# Reshaping a nanobody against a Corynebacterium durum antitoxin

The target is a ribbon-helix-helix domain protein from Corynebacterium durum, the antitoxin component of a toxin-antitoxin system. The sequence used here may be a single domain of it.

Target sequence: MIYRDTVTRKELIDGIELLRSATMEESEESALLERLERGVSDPALSDYIVWSDMTATEIVRIVEAHQPIALS

Starting nanobody: QVQLVESGGGMVQPGGSLRLSCAASGFKFRHRPMAWVRRAPGKGPEWVSTISGRSGKIYYADSVKGRFTISRDNAKNTLYLQMNSLKPEDTALYYCARPSFRSKSRRDVGYGYWGQGTQVTVSS

Folding the sequences together gives this model.
Amino acid sequence: MIYRDTVTRKELIDGIELLRSATMEESEESALLERLERGVSDPALSDYIVWSDMTATEIVRIVEAHQPIALS
Amino acid sequence: QVQLVESGGGMVQPGGSLRLSCAASGFKFRHRPMAWVRRAPGKGPEWVSTISGRSGKIYYADSVKGRFTISRDNAKNTLYLQMNSLKPEDTALYYCARPSFRSKSRRDVGYGYWGQGTQVTVSS
């Protein structure tokens, strides 16, 4: 993984778990989500976090497998 | 502070149409999945529709598919619900909601933030 404007696998897992804990102030929550979304190519990251019962590890596996070329 | 304010409700005859709006403020609207939820008289909340923040994904309850269209305008921080072919069973208080990261399902109606709701009444 490239670390400049991206996140590591560990940061992604930890960040998803932290978001799901719902323990942060609004500005902190927004900043964390924005950082994670910059670090993955899959635009559905927030959807997986909000709308699925997948574990953080399962979500990361899906976003890592996401192809940059969109399929219709 | 997160605020969600719904408008556009009213009384309409069966077969009619309404467009609901939800003005959002106090958070980065374009990053957040959003939902419409309704509460019919004497009933608990019922999920209606959900739209992703960024992925273009849209979901509908079976009871409204083909009749309702969710949309958003991220430049105006506004969520919309176009309701066509309205039926008496669509009568409800309609809420704009920002799902909590604890939801774990697009049908989970225990959302973190809700508006005050806008009343839709469909009757002859």

Numbering is sequential along each chain and follows no antibody scheme.

The target's site is mostly helical. It offers an acidic stretch (Glu26, Glu29, Glu34 and Glu37) and hydrophobic side chains including Leu19, Leu33, Ile49, Val50 and Trp51. The nanobody meets it mainly through its loops, CDR1, CDR2 and CDR3.

All structures here are modeled, so read every effect on binding as a prediction rather than a measurement. Each step changes the template, meaning the best design so far, and is compared with it.

## Step 1: R32N and R98Y

What happens when arginines in CDR1 and CDR3 become asparagine and tyrosine? Computed binding goes down sharply. In the template, Arg32 forms a salt bridge with target Glu29, and Arg98 with Glu26 and Glu29. The variant has no reliable pose, but losing positive charge opposite those acids is a plausible cause.

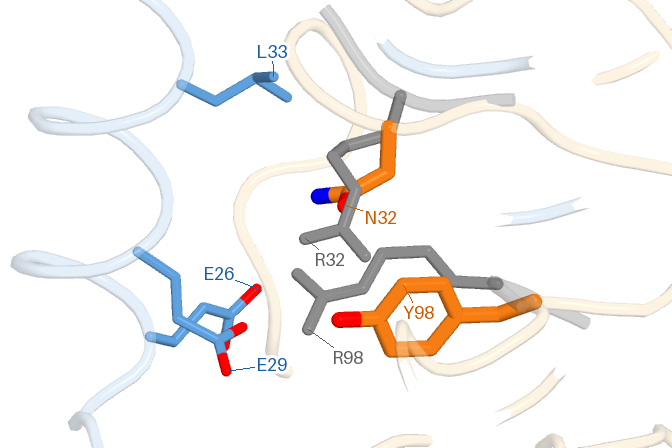
R32N and R98Y near target Glu26, Glu29 and Leu33, with old side chains gray, new ones orange and target residues blue. Each close-up shows one of several predicted models, with close polar atoms joined by dashes; the description keeps to bonds found in a majority of the models.

## Step 2: R32M and P33W

How does CDR1 fare with methionine and tryptophan side by side? Computed binding goes down. The changes remove binder Arg32's charge and replace Pro33, which rests against target Ser46, Val50 and Trp51. Lost charge or added bulk could be responsible, though the variant's placement is too uncertain to tell.

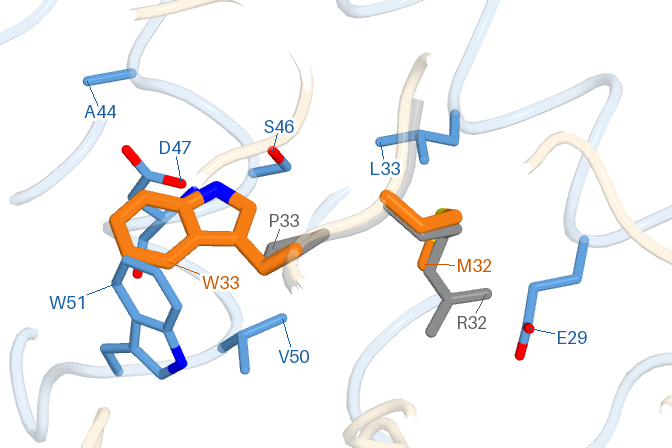
R32M and P33W laid onto the template's pose, near target Glu29, Ser46, Val50 and Trp51.

## Step 3: I51L

Does swapping isoleucine for its isomer leucine matter in CDR2? Computed binding holds steady, and the template stays. Either side chain only grazes target Trp51, which probably explains the indifference. Elsewhere, binder Phe27 gains contact with target Glu26, while binder His31 loses its hydrogen bond to Glu37.

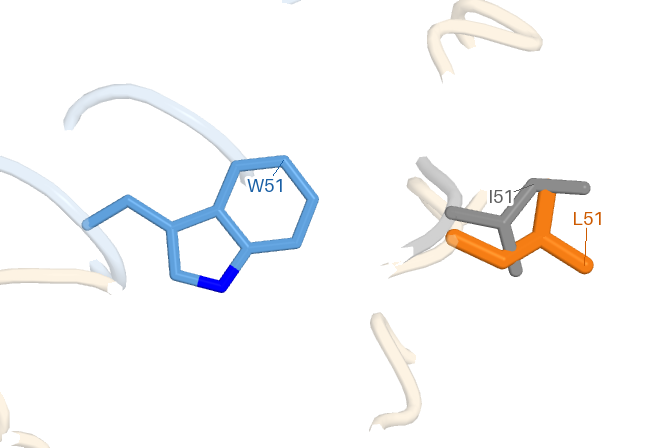
I51L beside target Trp51.

## Step 4: S103T and S105T

What if two CDR3 serines each gain a methyl group? Computed binding is about the same, so neither threonine is kept. Binder Ser103 leans on target Val50, and Ser105 makes a backbone hydrogen bond to it. Thr103 has no consistent partner, and Thr105 merely brushes Val50 and Trp51. The thinner contacts do not explain the level result.

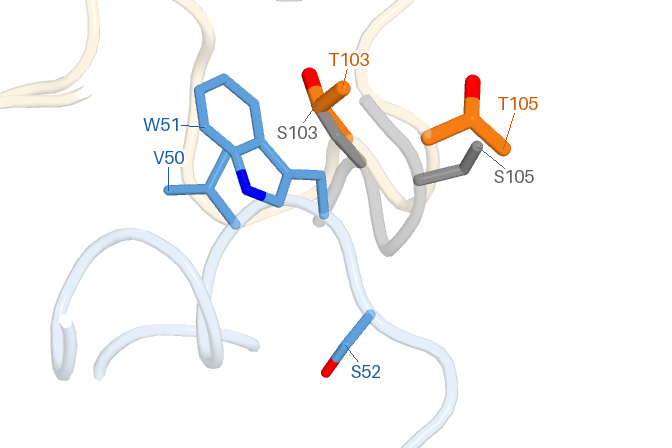
S103T and S105T with target Val50, Trp51 and Ser52.

## Step 5: R98K

Can lysine stand in for this CDR3 arginine? Computed binding is essentially unchanged, and the template keeps arginine. Binder Lys98 makes the same salt bridges to target Glu26 and Glu29, and binder Arg32 now reaches Glu26 too. Positive charge seems to matter more here than the group carrying it.

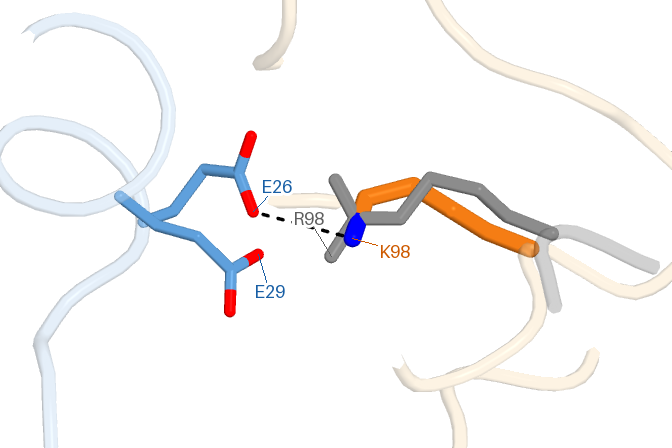
R98K with target Glu26 and Glu29.

## Step 6: P33V and R98N

What about valine in CDR1 together with asparagine in CDR3? The pair sends computed binding far down, and the pose becomes unreliable. Neutral asparagine cannot reproduce binder Arg98's salt bridges to target Glu26 and Glu29. That echoes step 1, although replacing the proline beside target Val50 and Trp51 may also contribute.

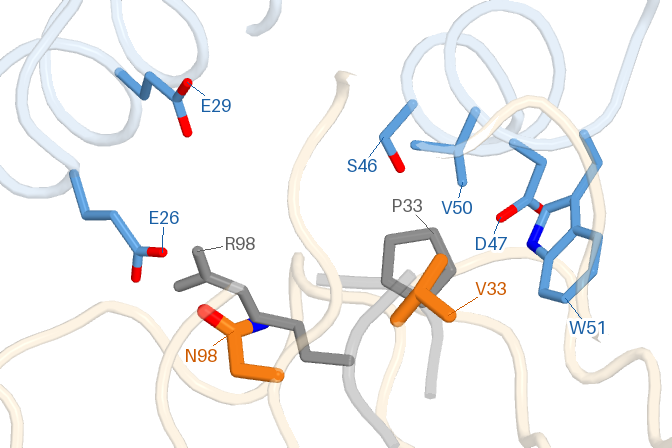
P33V and R98N near target Glu26, Glu29, Val50 and Trp51.

## Step 7: F27R and P99E

How do a new positive charge in CDR1 and a negative one in CDR3 fare? Computed binding goes down, with no trustworthy pose. In the template, Phe27 skims target Glu26 and Pro99 lies against Val50. Glutamate may be a poor neighbor for that valine on an acidic surface, but the two changes cannot be separated.

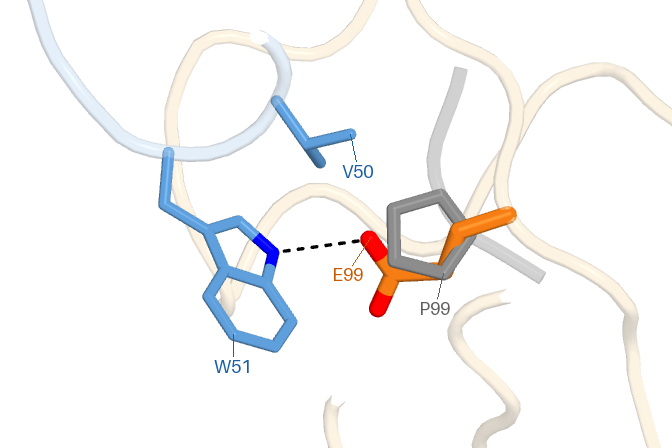
P99E near target Val50 and Trp51.

## Step 8: K57H and S105T

Does histidine in CDR2, paired with threonine in CDR3, make a difference? Computed binding stays level, leaving the starting design as the template. Binder Lys57 lightly touches target Ala44, Asp47 and Tyr48, while His57 skims only Asp47. Thr105 again gives up the backbone hydrogen bond to target Val50, suggesting that this bond is dispensable.

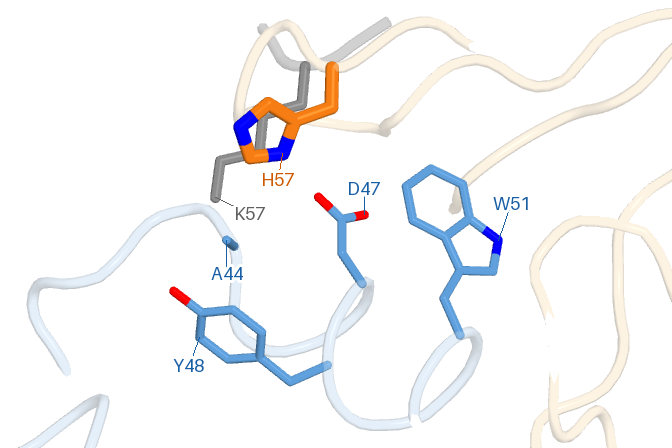
K57H with target Ala44, Asp47, Tyr48 and Trp51.

## Step 9: H31F

What does phenylalanine do in place of the CDR1 histidine? Computed binding goes up, and H31F enters the template. Binder His31 touched target Glu34 and hydrogen bonded to Glu37. Phe31 lies against both, reaches Leu33 and adds a backbone hydrogen bond to Ser46. Covering the leucine and the glutamates' carbon stems appears to be worth more than the old polar contact.

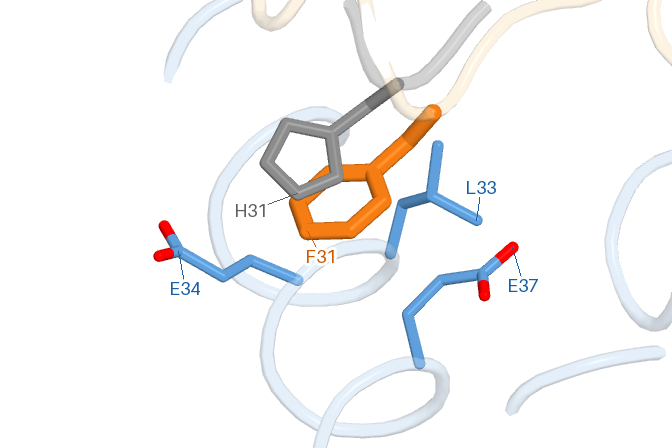
H31F with target Leu33, Glu34 and Glu37.

## Step 10: F31V

How does a smaller hydrophobic residue compare at the same spot? With valine, computed binding goes down, so Phe31 stays. Binder Val31 still meets target Leu33 but loses Glu34, Glu37 and the bond to Ser46. The position seems to reward the ring's reach as well as its nonpolar character.

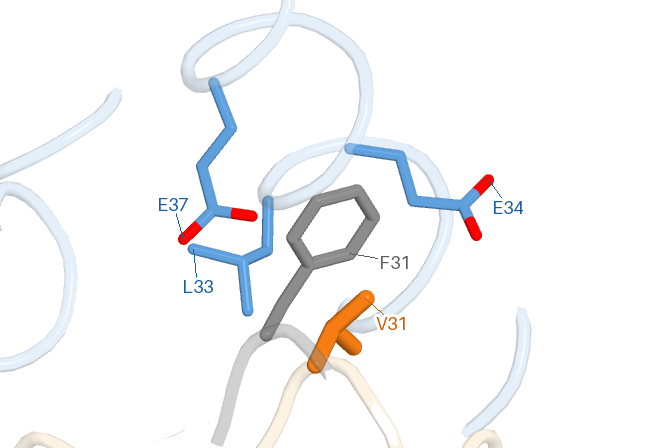
F31V with target Leu33, Glu34 and Glu37.

## Step 11: P33I and P99H

What follows when prolines in CDR1 and CDR3 become isoleucine and histidine? Computed binding goes up, and both changes are carried forward. Binder Ile33 keeps the proline's contacts with target Val50 and Trp51 but drops Ser46. His99 only brushes Val50 and Trp51, much as Pro99 brushed Val50 in the outgoing template.

Farther away, binder Lys28 and Arg54 gain contacts with target Glu34 and Glu37, respectively. The loops may have settled differently, since the local contacts offer little explanation.

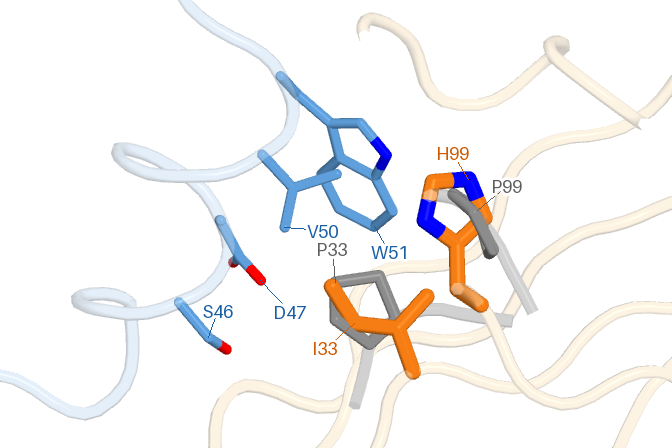
P33I and P99H with target Ser46, Asp47, Val50 and Trp51.

## Step 12: R32K and F101L

What comes of two conservative swaps, lysine in CDR1 and leucine in CDR3? Computed binding drops steeply. Binder Phe101 nestles among target Leu19, Glu29, Leu33, Ile49 and Val50, whereas Leu101 retains only Glu29. Binder Lys32 still touches Leu33 but trades the Glu29 salt bridge for a hydrogen bond to target Ser30. Either loss could explain the drop: staying within a chemical class does not guarantee the same contacts.

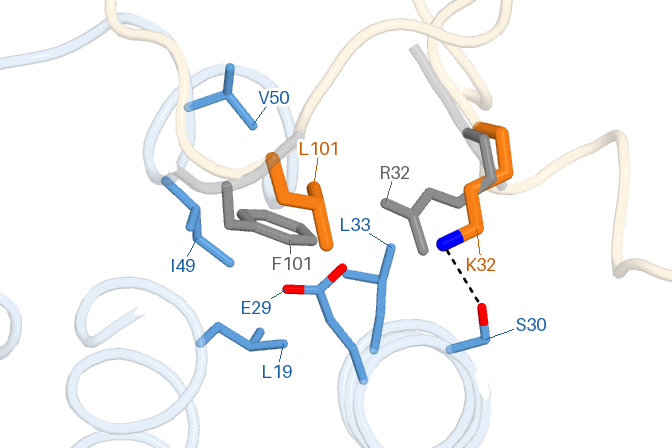
R32K and F101L among target Leu19, Glu29, Ser30, Leu33, Ile49 and Val50.

## Step 13: R30N and I33P

What if CDR1 takes an asparagine and gets its proline back? Computed binding hardly moves, and the template is unchanged. Binder Arg30 sits near target Arg38, a potentially repulsive pairing that Asn30 removes without finding a partner. Pro33 regains target Ser46, while binder Arg54 loses contacts. These effects may be small, or they may cancel.

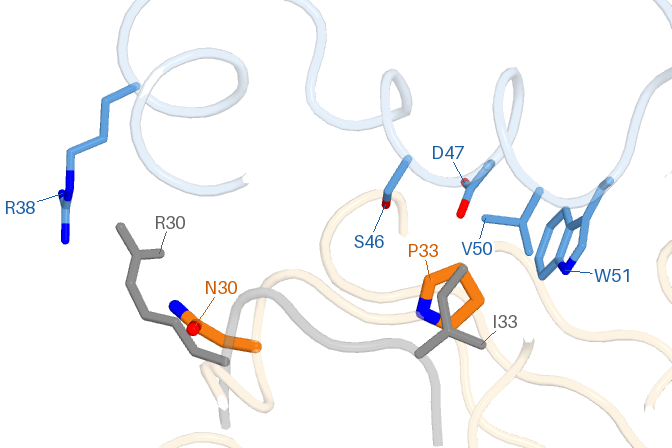
R30N and I33P with target Arg38, Ser46, Val50 and Trp51.

## Step 14: I33P and K104R

And if that proline returns alongside an arginine in CDR3? Computed binding goes up, making this the template. Binder Lys104 only grazed target Val50. Arg104 makes a backbone hydrogen bond to it and lies along target Arg20, Ser52 and Asp53, despite sharing Arg20's charge. Binder Pro33 and Phe31 both recover contact with target Ser46.

Restoring proline brought no net gain in step 13, so arginine is the likelier contributor, though it is never tested alone.

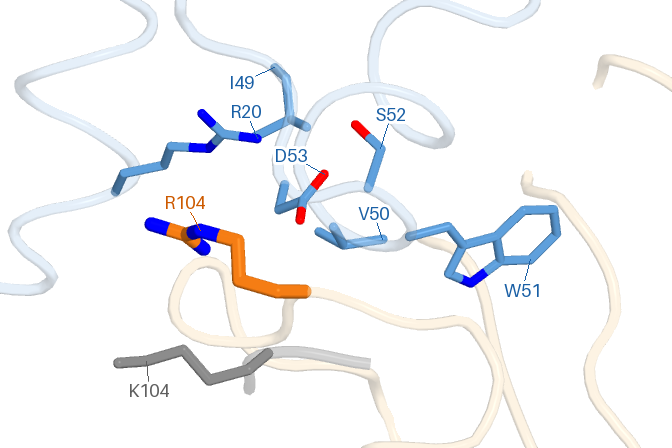
K104R with target Arg20, Val50, Ser52 and Asp53.

## Step 15: S52R

How does CDR2 respond to arginine in place of serine? Computed binding goes down a long way. Binder Ser52 sits against target Trp51, and the variant cannot be placed with confidence. A long, charged side chain probably lacks room beside that ring.

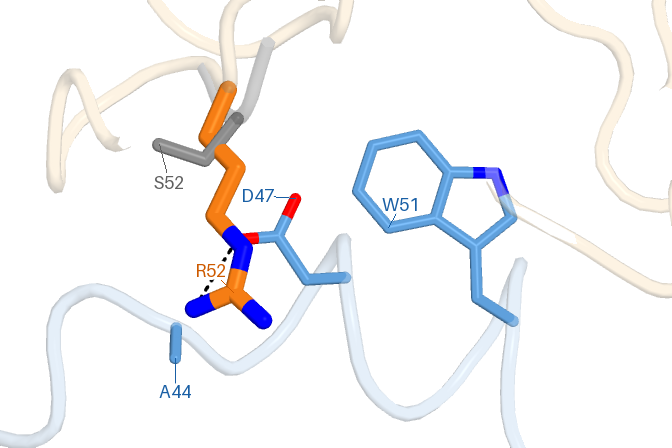
S52R near target Ala44, Asp47 and Trp51.

## Step 16: R32F and H99W

What do phenylalanine in CDR1 and tryptophan in CDR3 bring? They take computed binding far down. Binder Phe32 keeps the contact with target Leu33 but cannot form arginine's salt bridge to Glu29. Trp99 touches target Trp51 as well as histidine's partner Val50, yet binder Ser103 loses its hydrogen bond to Val50. Lost charge is a plausible cause, as is crowding by the larger ring.

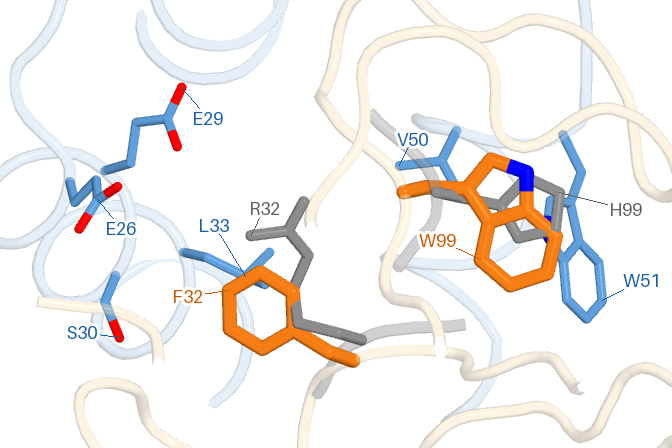
R32F and H99W with target Glu29, Leu33, Val50 and Trp51.

## Step 17: P33N and R104F

What about a polar residue at 33 in CDR1 and an aromatic one at 104 in CDR3? Computed binding falls heavily. Binder Asn33 hydrogen bonds to target Asp47 and keeps Trp51, but gives up Ser46 and Val50. Phe104 preserves most of arginine's contacts while losing target Asp53. Poorer cover of Val50, or the missing positive charge near Asp53, may outweigh the new hydrogen bonding.

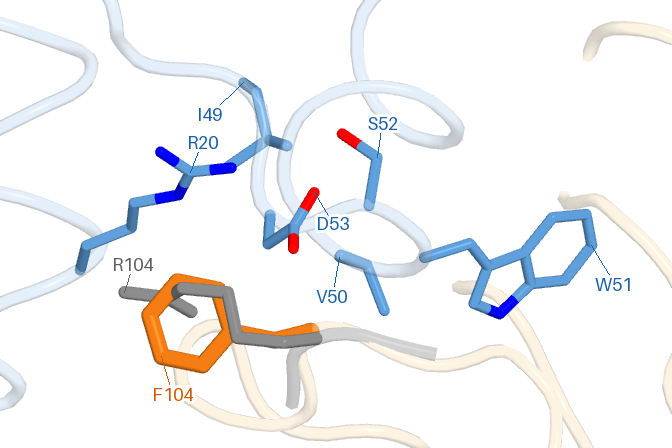
R104F with target Arg20, Val50, Ser52 and Asp53.

## Step 18: R106K

Does it matter whether this CDR3 position holds arginine or lysine? Computed binding stays about where it was, and arginine remains. Both side chains rest against target Trp51, as suits a long, positively charged group beside an aromatic ring. Binder Arg98 loses its salt bridge to target Glu29 at no evident cost.

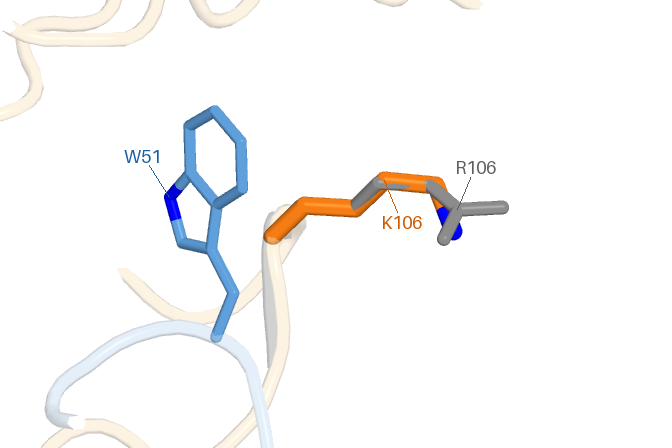
R106K beside target Trp51.

## The resulting design: H31F, P99H and K104R

The best design is the template from step 14, whose computed binding is far above the start's and whose modeled interface is confident. It carries H31F, P99H and K104R, with position 33 back at proline.

Final sequence: QVQLVESGGGMVQPGGSLRLSCAASGFKFRFRPMAWVRRAPGKGPEWVSTISGRSGKIYYADSVKGRFTISRDNAKNTLYLQMNSLKPEDTALYYCARHSFRSRSRRDVGYGYWGQGTQVTVSS

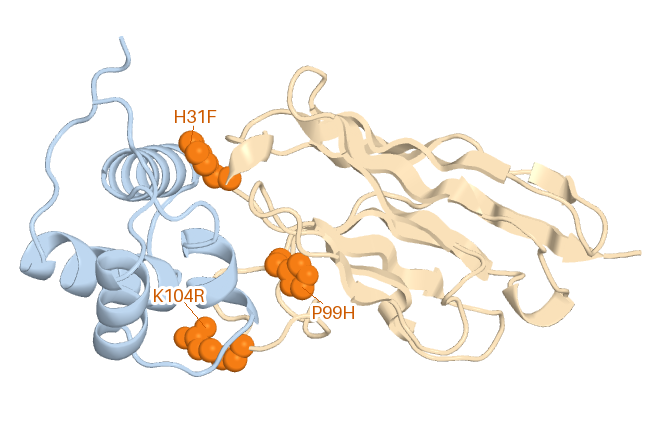
The whole final complex, with the target pale blue, the binder pale orange and the side chains of H31F, P99H and K104R as orange spheres.

## What this target wants from a binder

The predictions favor positive charge facing target Glu26 and Glu29, supplied by arginine at binder position 32 and arginine or lysine at 98. Every variant that neutralizes either position loses computed binding, although each also carries a second change.

They also favor aromatic rings around target Leu33. Phenylalanine at binder position 31 outperforms both histidine and valine, and binder Phe101 spans the hydrophobic patch that includes target Leu19, Ile49 and Val50.

Around target Val50 and Trp51, the favored binder has proline or isoleucine at 33, a small serine at 52 and histidine at 99, with Arg104 reaching toward target Asp53. The evidence for 33, 99 and 104 comes from paired changes. Binder positions 51, 57, 103, 105 and 106 tolerate the modest swaps tried, without predicted gain.

The predictions argue against arginine at 52 and against shrinking Phe31. Less directly, they warn against shrinking Phe101, placing an acid at 99, or removing positive charge from 32, 98 or 104.